An exposed β-strand edge needs backbone hydrogen-bond partners, while the arginine-rich helix beside it calls for side chains that can cover small hydrophobic patches amid positive charge. That was the problem posed by this site on the CO dehydrogenase flavoprotein C-terminal domain-containing protein.

Target sequence: MAAVAVQISLDSSGVCSYAGIGLTAVGNTNLRAKKAEQTILGKTLDDKVIEEAAQAASEECKPVDDPLRGSAEYKRAMVKVLTKRALKRALERAKGGV

Starting 72-residue minibinder: QEEDEDEEAMKALLKILKDLFKHPKKKSYLAVEPSEEPSKKVWKKFVRLIKSLAEKVKDENEVDVVIILPPQ

Predicted starting complex, target first:
């Protein structure tokens, strides 16, 4: 099982003022996706920015091949999907206020 | 067996969340996305633990962390 955790704060203009992106399923330690975090800081999270951050997170992860459970390429693709999903959910909640 | 895999993944995620919770100085939104549905028992325990961490942050730092979980 892989998982992504995303934490964001938005300022009054809707610009991302804090970003934390954590990845599991990437070898022996917890991983913060620092490049993905920097991609979204100071920006409005539109679809383009979210896609860029998810791509960056997929490139930052360090998955290992598992002969039983999947290739590093598969795990890297999963990170991209989960990061995009997490960012969208966090943004929707932050914008909807509920 | 399956619970062991789910539990190990959730423990790793919890360690990341503890690091993420160290720094919020204002209201933030935390979304968690697993690649597959964990077992119901493991998921309930995980949800309880992350909510407890958010409560601790509110008590210690007076900052809300809104937890966003996938639909079941």
């Amino acid at each position: 099982m892989a998982a992504v955790a995303v934490q964001i704060s938005l300022d009054s203009s809707g610009v991302c003022s804090y970003a934390g992106i954590g990845l599991t399923a990437v070898g022996n330690t917890n991983l913060r996706a620092k490049k993905a975090e920097q991609t979204i800081l100071g920006k409005t999270l539109d679809d383009k920015v979210i896609e860029e951050a998810a791509q960056a997170a997929s490139e930052e992860c360090k998955p290992v091949d598992d002969p039983l459970r999947g290739s590093a390429e598969y795990k890297r693709a999963m990170v991209k999907v989960l990061t995009k999903r997490a960012l969208k959910r966090a943004l929707e909640r932050a914008k909807g206020g509920v | 067996q399956e619970e062991d895999e789910d539990e190990e993944a959730m423990k790793a995620l919890l360690k990341i969340l503890k690091d993420l919770f160290k720094h919020p100085k204002k209201k933030s939104y935390l979304a968690v996305e697993p690649s597959e549905e964990p077992s119901k028992k493991v998921w309930k325990k995980f949800v309880r633990l992350i909510k407890s961490l958010a409560e601790k942050v509110k008590d210690e730092n007076e900052v809300d962390v809104v937890i966003i979980l996938p639909p079941q």

All structures and binding outcomes here were predicted, not measured.

The binder's first strand paired with the target's edge, Tyr29, Ala31 and Glu33 bonding to the backbone of target Ile8, Val6 and Val4. Its first helix lay across the target's sheet, and its second strand reached target Arg89 and Arg93.

In round 1, carrying E37K and L69P, the modelled complex appeared less stable than the starting one. These loop residues had only grazed target Met1 and Arg89, respectively, and neither replacement held a contact. Binder Glu33 also lost its salt bridge to target Arg89, so the cost may have been indirect.

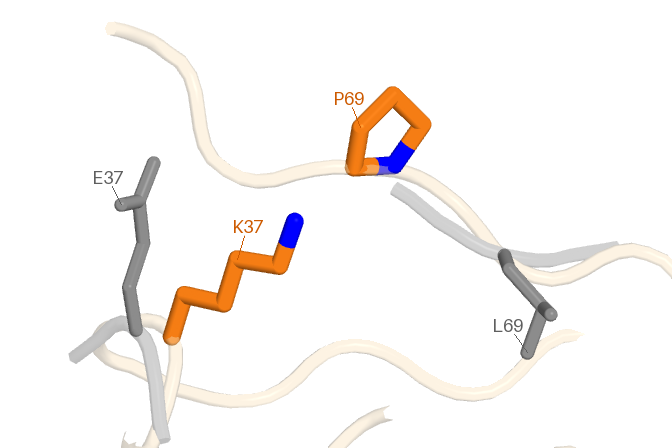
L69P and E37K, with the old binder overlaid on the new pose, old side chains gray and new ones orange; target residues, blue elsewhere, are too distant to draw. These views use one predicted model apiece and draw its polar contacts as dashes; the discussion ignores those that don't recur across predictions.

In round 2, D19Y with P24A was predicted to boost binding, and this became the running best. On the binder helix, Tyr19 rested against target Arg32 in place of a salt bridge, plausibly because aromatic rings suit arginine's flat guanidinium. Loop residue Ala24 only brushed the target, and binder Glu5 gained a salt bridge to target Arg69. Neither mutation was tested alone.

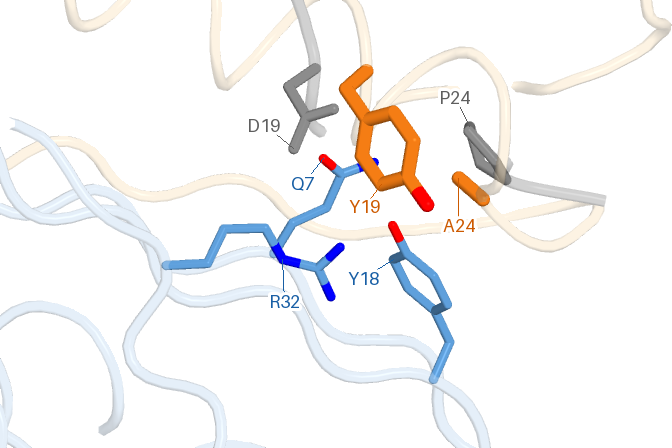
D19Y and P24A beside target Gln7, Tyr18 and Arg32.

For round 3's L17S, L20Q and E36M variant, the interface was predicted to bind worse. Binder Gln20 kept the backbone bond to target Tyr18, but both it and binder Tyr19 lost touch with target Arg32. Loop residue Met36 still met target Met1. Making two helix leucines polar probably weakened the cover over the sheet.

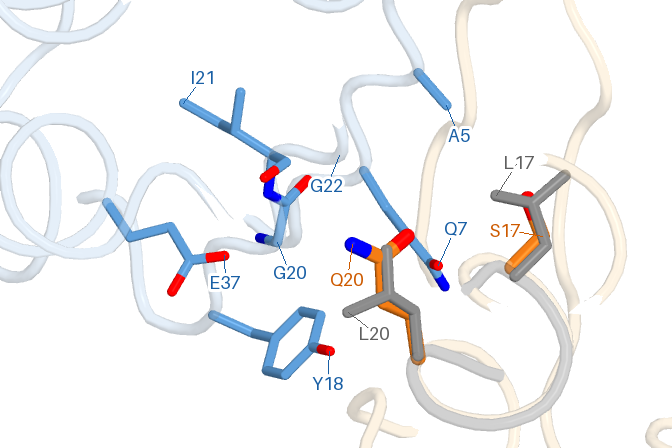
L20Q and L17S with target Ala5, Gln7, Tyr18 and Gly20.

With E2Q and E33I in round 4, predicted affinity decreased sharply. Binder position 2 had no lasting contact either way. Ile33 preserved the strand pairing and the contacts with target Leu82, Arg85 and Ala86, but could not form the salt bridge to target Arg89, the likeliest loss.

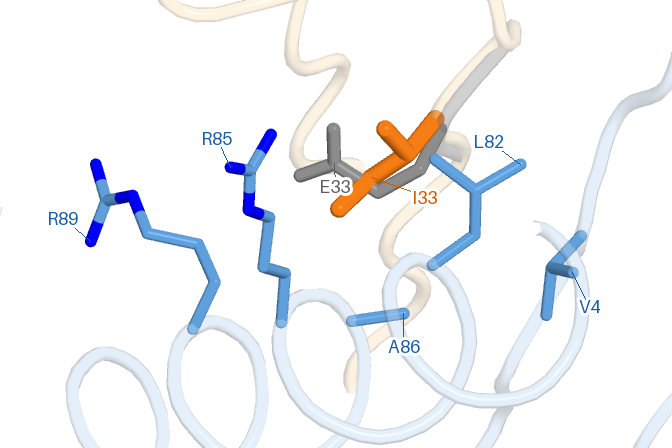
E33I among target Val4, Leu82, Arg85, Ala86 and Arg89.

Carrying A31Q and L69R, round 5's modelled complex appeared far less stable than the running best. Binder Gln31 added a hydrogen bond to target Arg93, but may have been crowded against target Ala86 and Ala90. Arg69 in the binder loop lost the backbone bond to target Arg89 and brought positive charge to an already basic region.

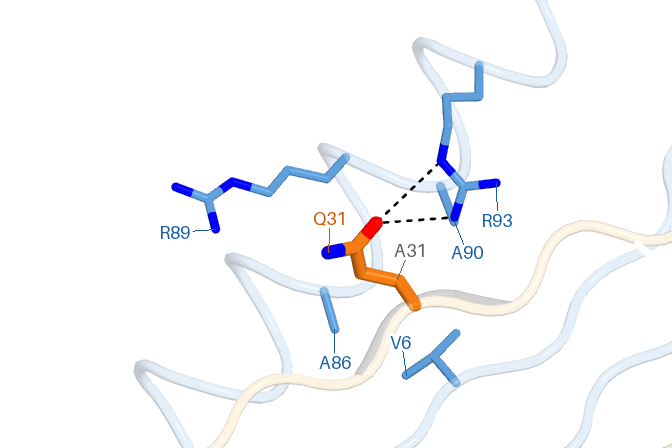
A31Q with target Val6, Ala86, Arg89, Ala90 and Arg93.

In round 6, L13F, A31T and V32I were predicted to compromise binding. Binder Phe13 extended to target Ala3 and Val4, Thr31 hydrogen-bonded to the backbone of target Ala86, and binder Ile32 stayed peripheral. Those gains don't explain the result, though binder Ala12 and Ile68 lost contact with target Asn30 and Arg89, respectively.

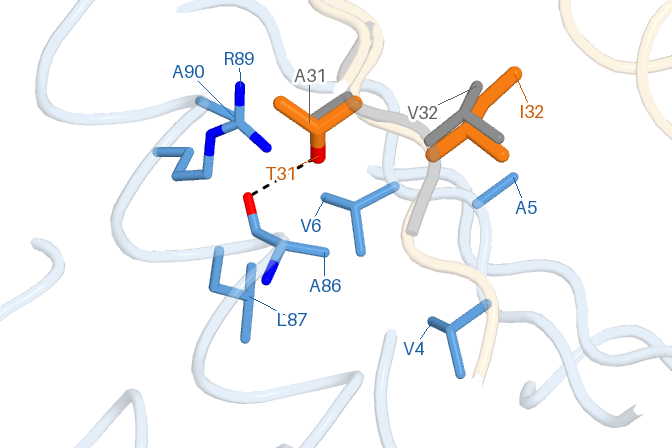
A31T and V32I near target Val4, Ala5, Val6, Ala86 and Ala90.

For round 7's A12I and A24E variant, the computed interface bound worse. Binder position 12 exchanged target Asn30 for Met1 and Ala25, loop residue Glu24 held no contact, and binder Glu5 lost its salt bridge. The bulkier isoleucine may have shifted the helix.

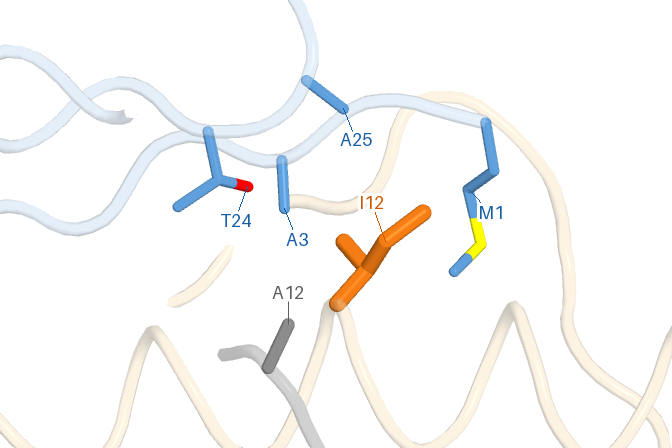
A12I with target Met1, Ala3, Thr24 and Ala25, the old binder overlaid on the new pose.

With A31P and E33K in round 8, predicted affinity fell steeply. The variant could not be placed reliably, so its contacts are unknown. Proline lacks the amide hydrogen for pairing with target Val6, and lysine would face target Arg85 and Arg89 with a like charge, so either could have been responsible.

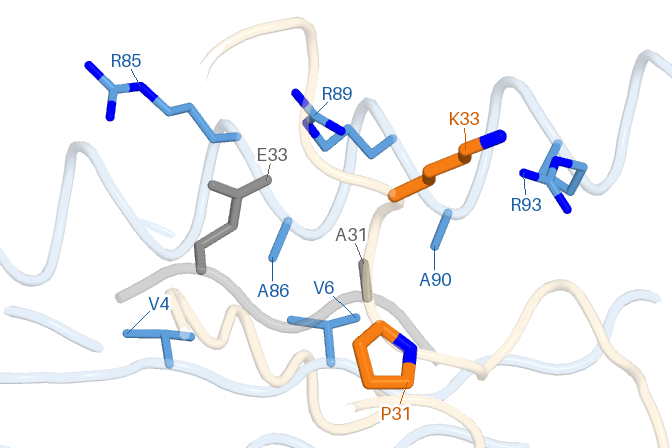
E33K and A31P overlaid on the earlier design's pose, near target Val4, Val6, Arg85 and Arg89.

Carrying F21M, E33D and L69A, round 9's modelled complex appeared much less stable than the running best. The shorter Asp33 paired with target Arg85 instead of Arg89 and left target Ala86, suggesting that reach matters as well as charge. However, helix residue Met21 also loosened from target Gln7, and binder Ala69 lost the backbone bond to target Arg89.

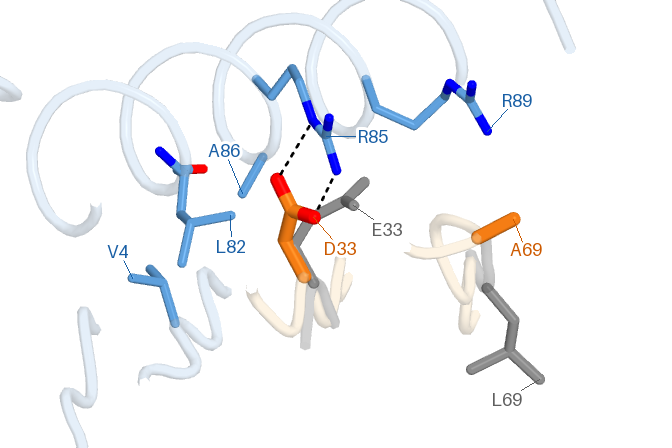
E33D and L69A with target Val4, Leu82, Arg85, Ala86 and Arg89.

In round 10, L13V with V32L was predicted to weaken binding. Binder Leu13 had sat against target Ala5 and Thr24, whereas valine only skimmed the sheet, probably being too short. Binder Leu32 picked up target Ala5, but binder Leu20's backbone bond moved from target Tyr18 to Gln7, hinting at a displaced helix.

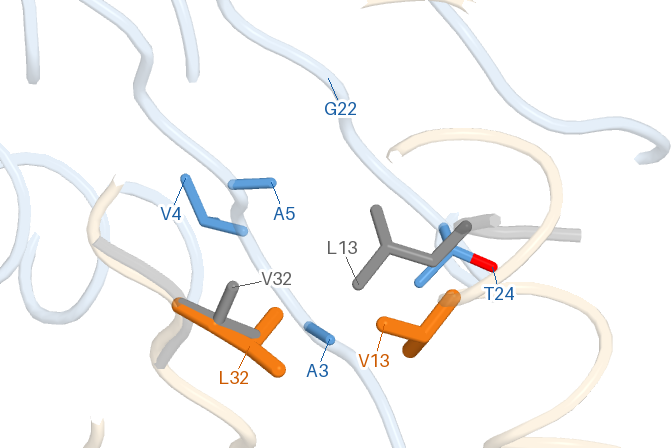
L13V and V32L beside target Ala3, Ala5 and Thr24.

For round 11's M10F, E33V and I68F variant, the interface was expected to bind worse. Helix residue Phe10 met target Met1 as methionine had. Binder Val33 gave up target Leu82 and the Arg89 salt bridge, while Phe68 on the second strand lost target Arg93. A looser hold on the target helix seems the likely cause.

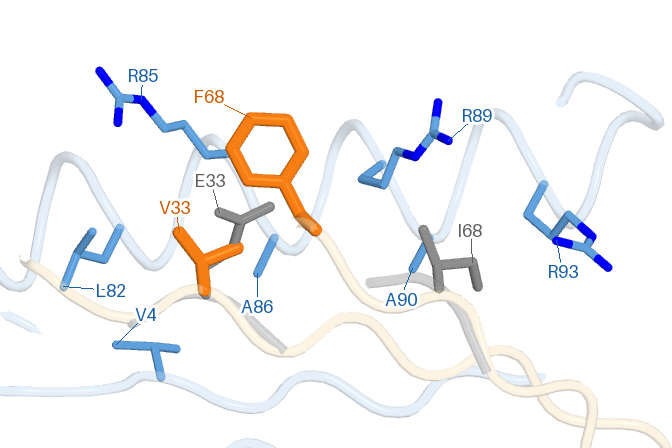
E33V and I68F with target Leu82, Arg85, Arg89 and Arg93.

With M10D, K27R and L69F in round 12, computed affinity decreased greatly. In the binder loops, Arg27 gained contact with target Val98 and Phe69 kept its backbone bond. Binder Asp10, however, let go of target Met1, and a carboxylate is plausibly a poor partner for that hydrophobic side chain.

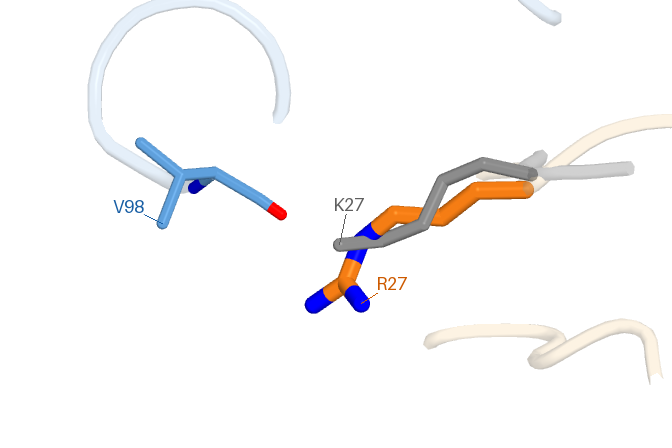
K27R next to target Val98.

Carrying S28A, E33W and V65A, round 13's modelled complex appeared far less stable than the running best. Binder Ala28 lacked the hydroxyl that had bonded to target Gln7, and binder Ala65 lost a faint contact there. Trp33 lay against target Arg89 without a salt bridge. Losing these polar interactions may have outweighed anything the large ring offered.

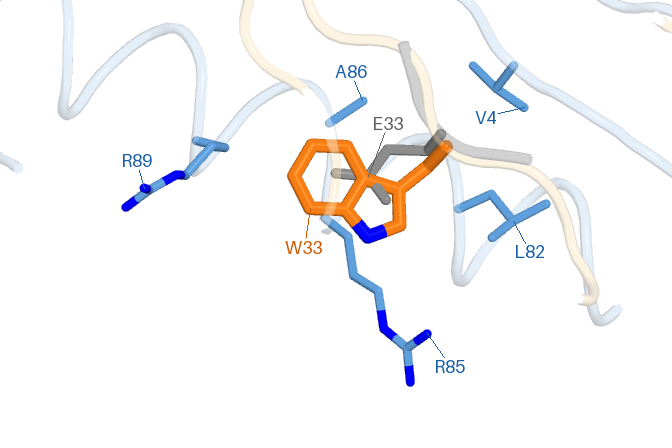
E33W among target Val4, Leu82, Arg85, Ala86 and Arg89.

In round 14, L13E, Y19V and L69F were predicted to compromise binding. Binder Glu13 hydrogen-bonded to target Thr24 but left Ala5, probably paying to shed water on a largely nonpolar patch. Binder Val19 scarcely reached target Arg32, and this time Phe69 lost the backbone bond to target Arg89.

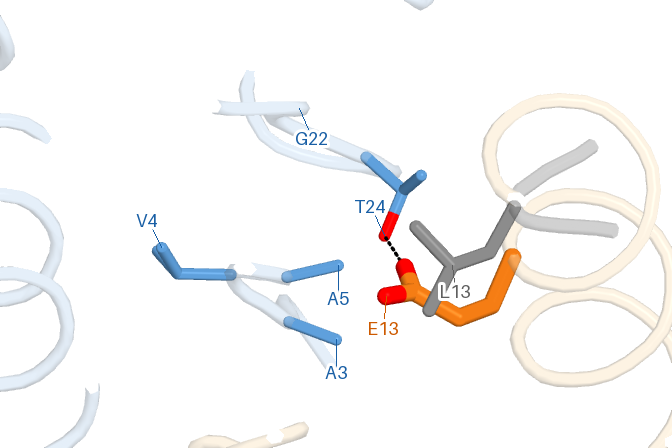
L13E with target Ala3, Val4, Ala5, Gly22 and Thr24.

For round 15's E2Q, A31V and P71H variant, the interface was predicted to bind better, making it the running best. Binder Val31 kept the strand pairing and touched target Arg89 as well as Ala86 and Ala90. Binder Gln2 and His71 made no lasting contact. A compact, nonpolar fit at position 31 is thus the natural explanation, though the mutation was not isolated.

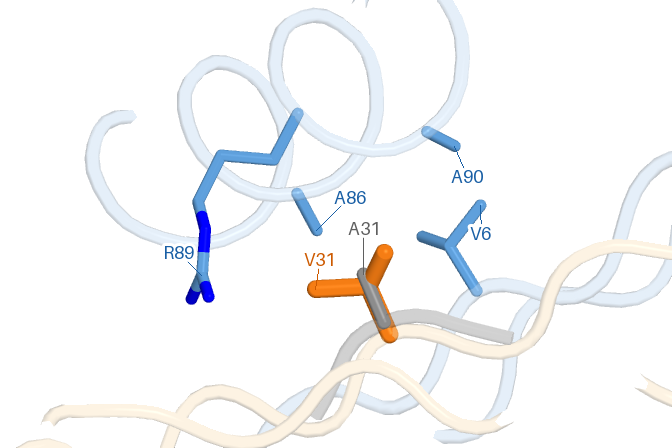
A31V with target Val6, Ala86, Arg89 and Ala90.

With A24Y and I68Y in round 16, predicted affinity decreased sharply. Binder Tyr24 touched target Tyr18, as alanine did in the running best. Binder Tyr68 moved from target Arg93 to Arg89, and neighbouring Leu69 lost its backbone bond to that arginine. Phenylalanine at 68 had accompanied the same loss, so a ring there may disturb the loop.

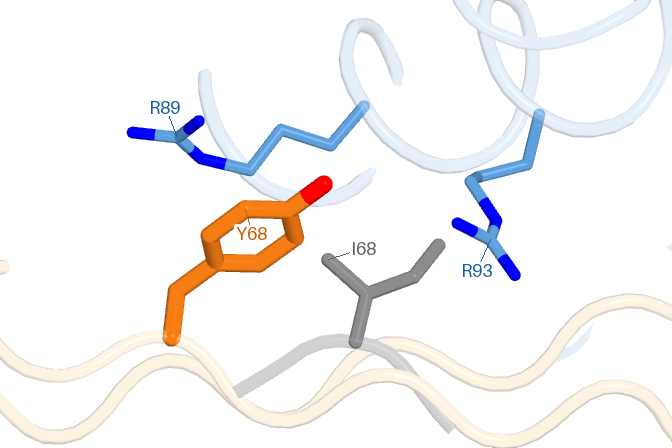
I68Y near target Arg89 and Arg93, the old binder overlaid on the new pose.

The best design overall came from round 15 and carried E2Q, D19Y, P24A, A31V and P71H. It was predicted to bind better than the start, with a confidently modelled interface.

Final sequence: QQEDEDEEAMKALLKILKYLFKHAKKKSYLVVEPSEEPSKKVWKKFVRLIKSLAEKVKDENEVDVVIILPHQ

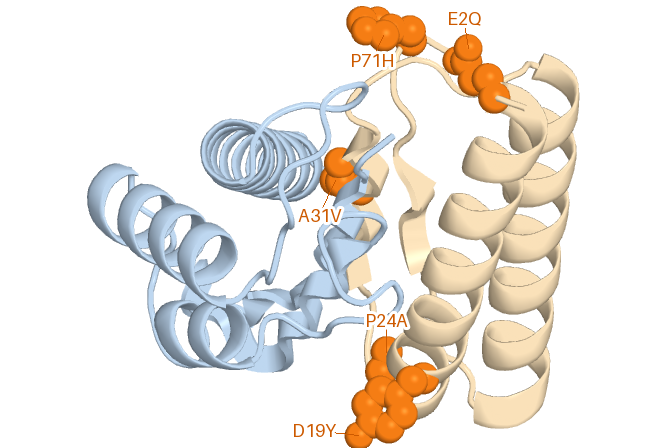
The final complex, target pale blue and binder pale orange, with side chains that differ from the start as orange spheres.

The predictions favor a binder whose positions 29, 31, 33 and 35 pair with the backbone of target Ile8, Val6, Val4 and Ala2. Binder position 31 seems to need a small nonpolar side chain such as valine, and position 33 a glutamate that reaches target Arg89. On the binder helix, they favor Met10 against target Met1, a small residue at 12, leucines at 13 and 20 over the sheet, and Tyr19 against target Arg32. Near the binder's C-terminus, they favor Ile68 against target Arg93, with Leu69's backbone bonded to target Arg89.

They argue against replacing binder Glu33, putting proline or polar residues at 31, making the helix's hydrophobic contacts polar, or placing a ring at 68. Because mutations always came in groups, these preferences are inferences, firmest at position 33, where every variant with a replacement fared worse.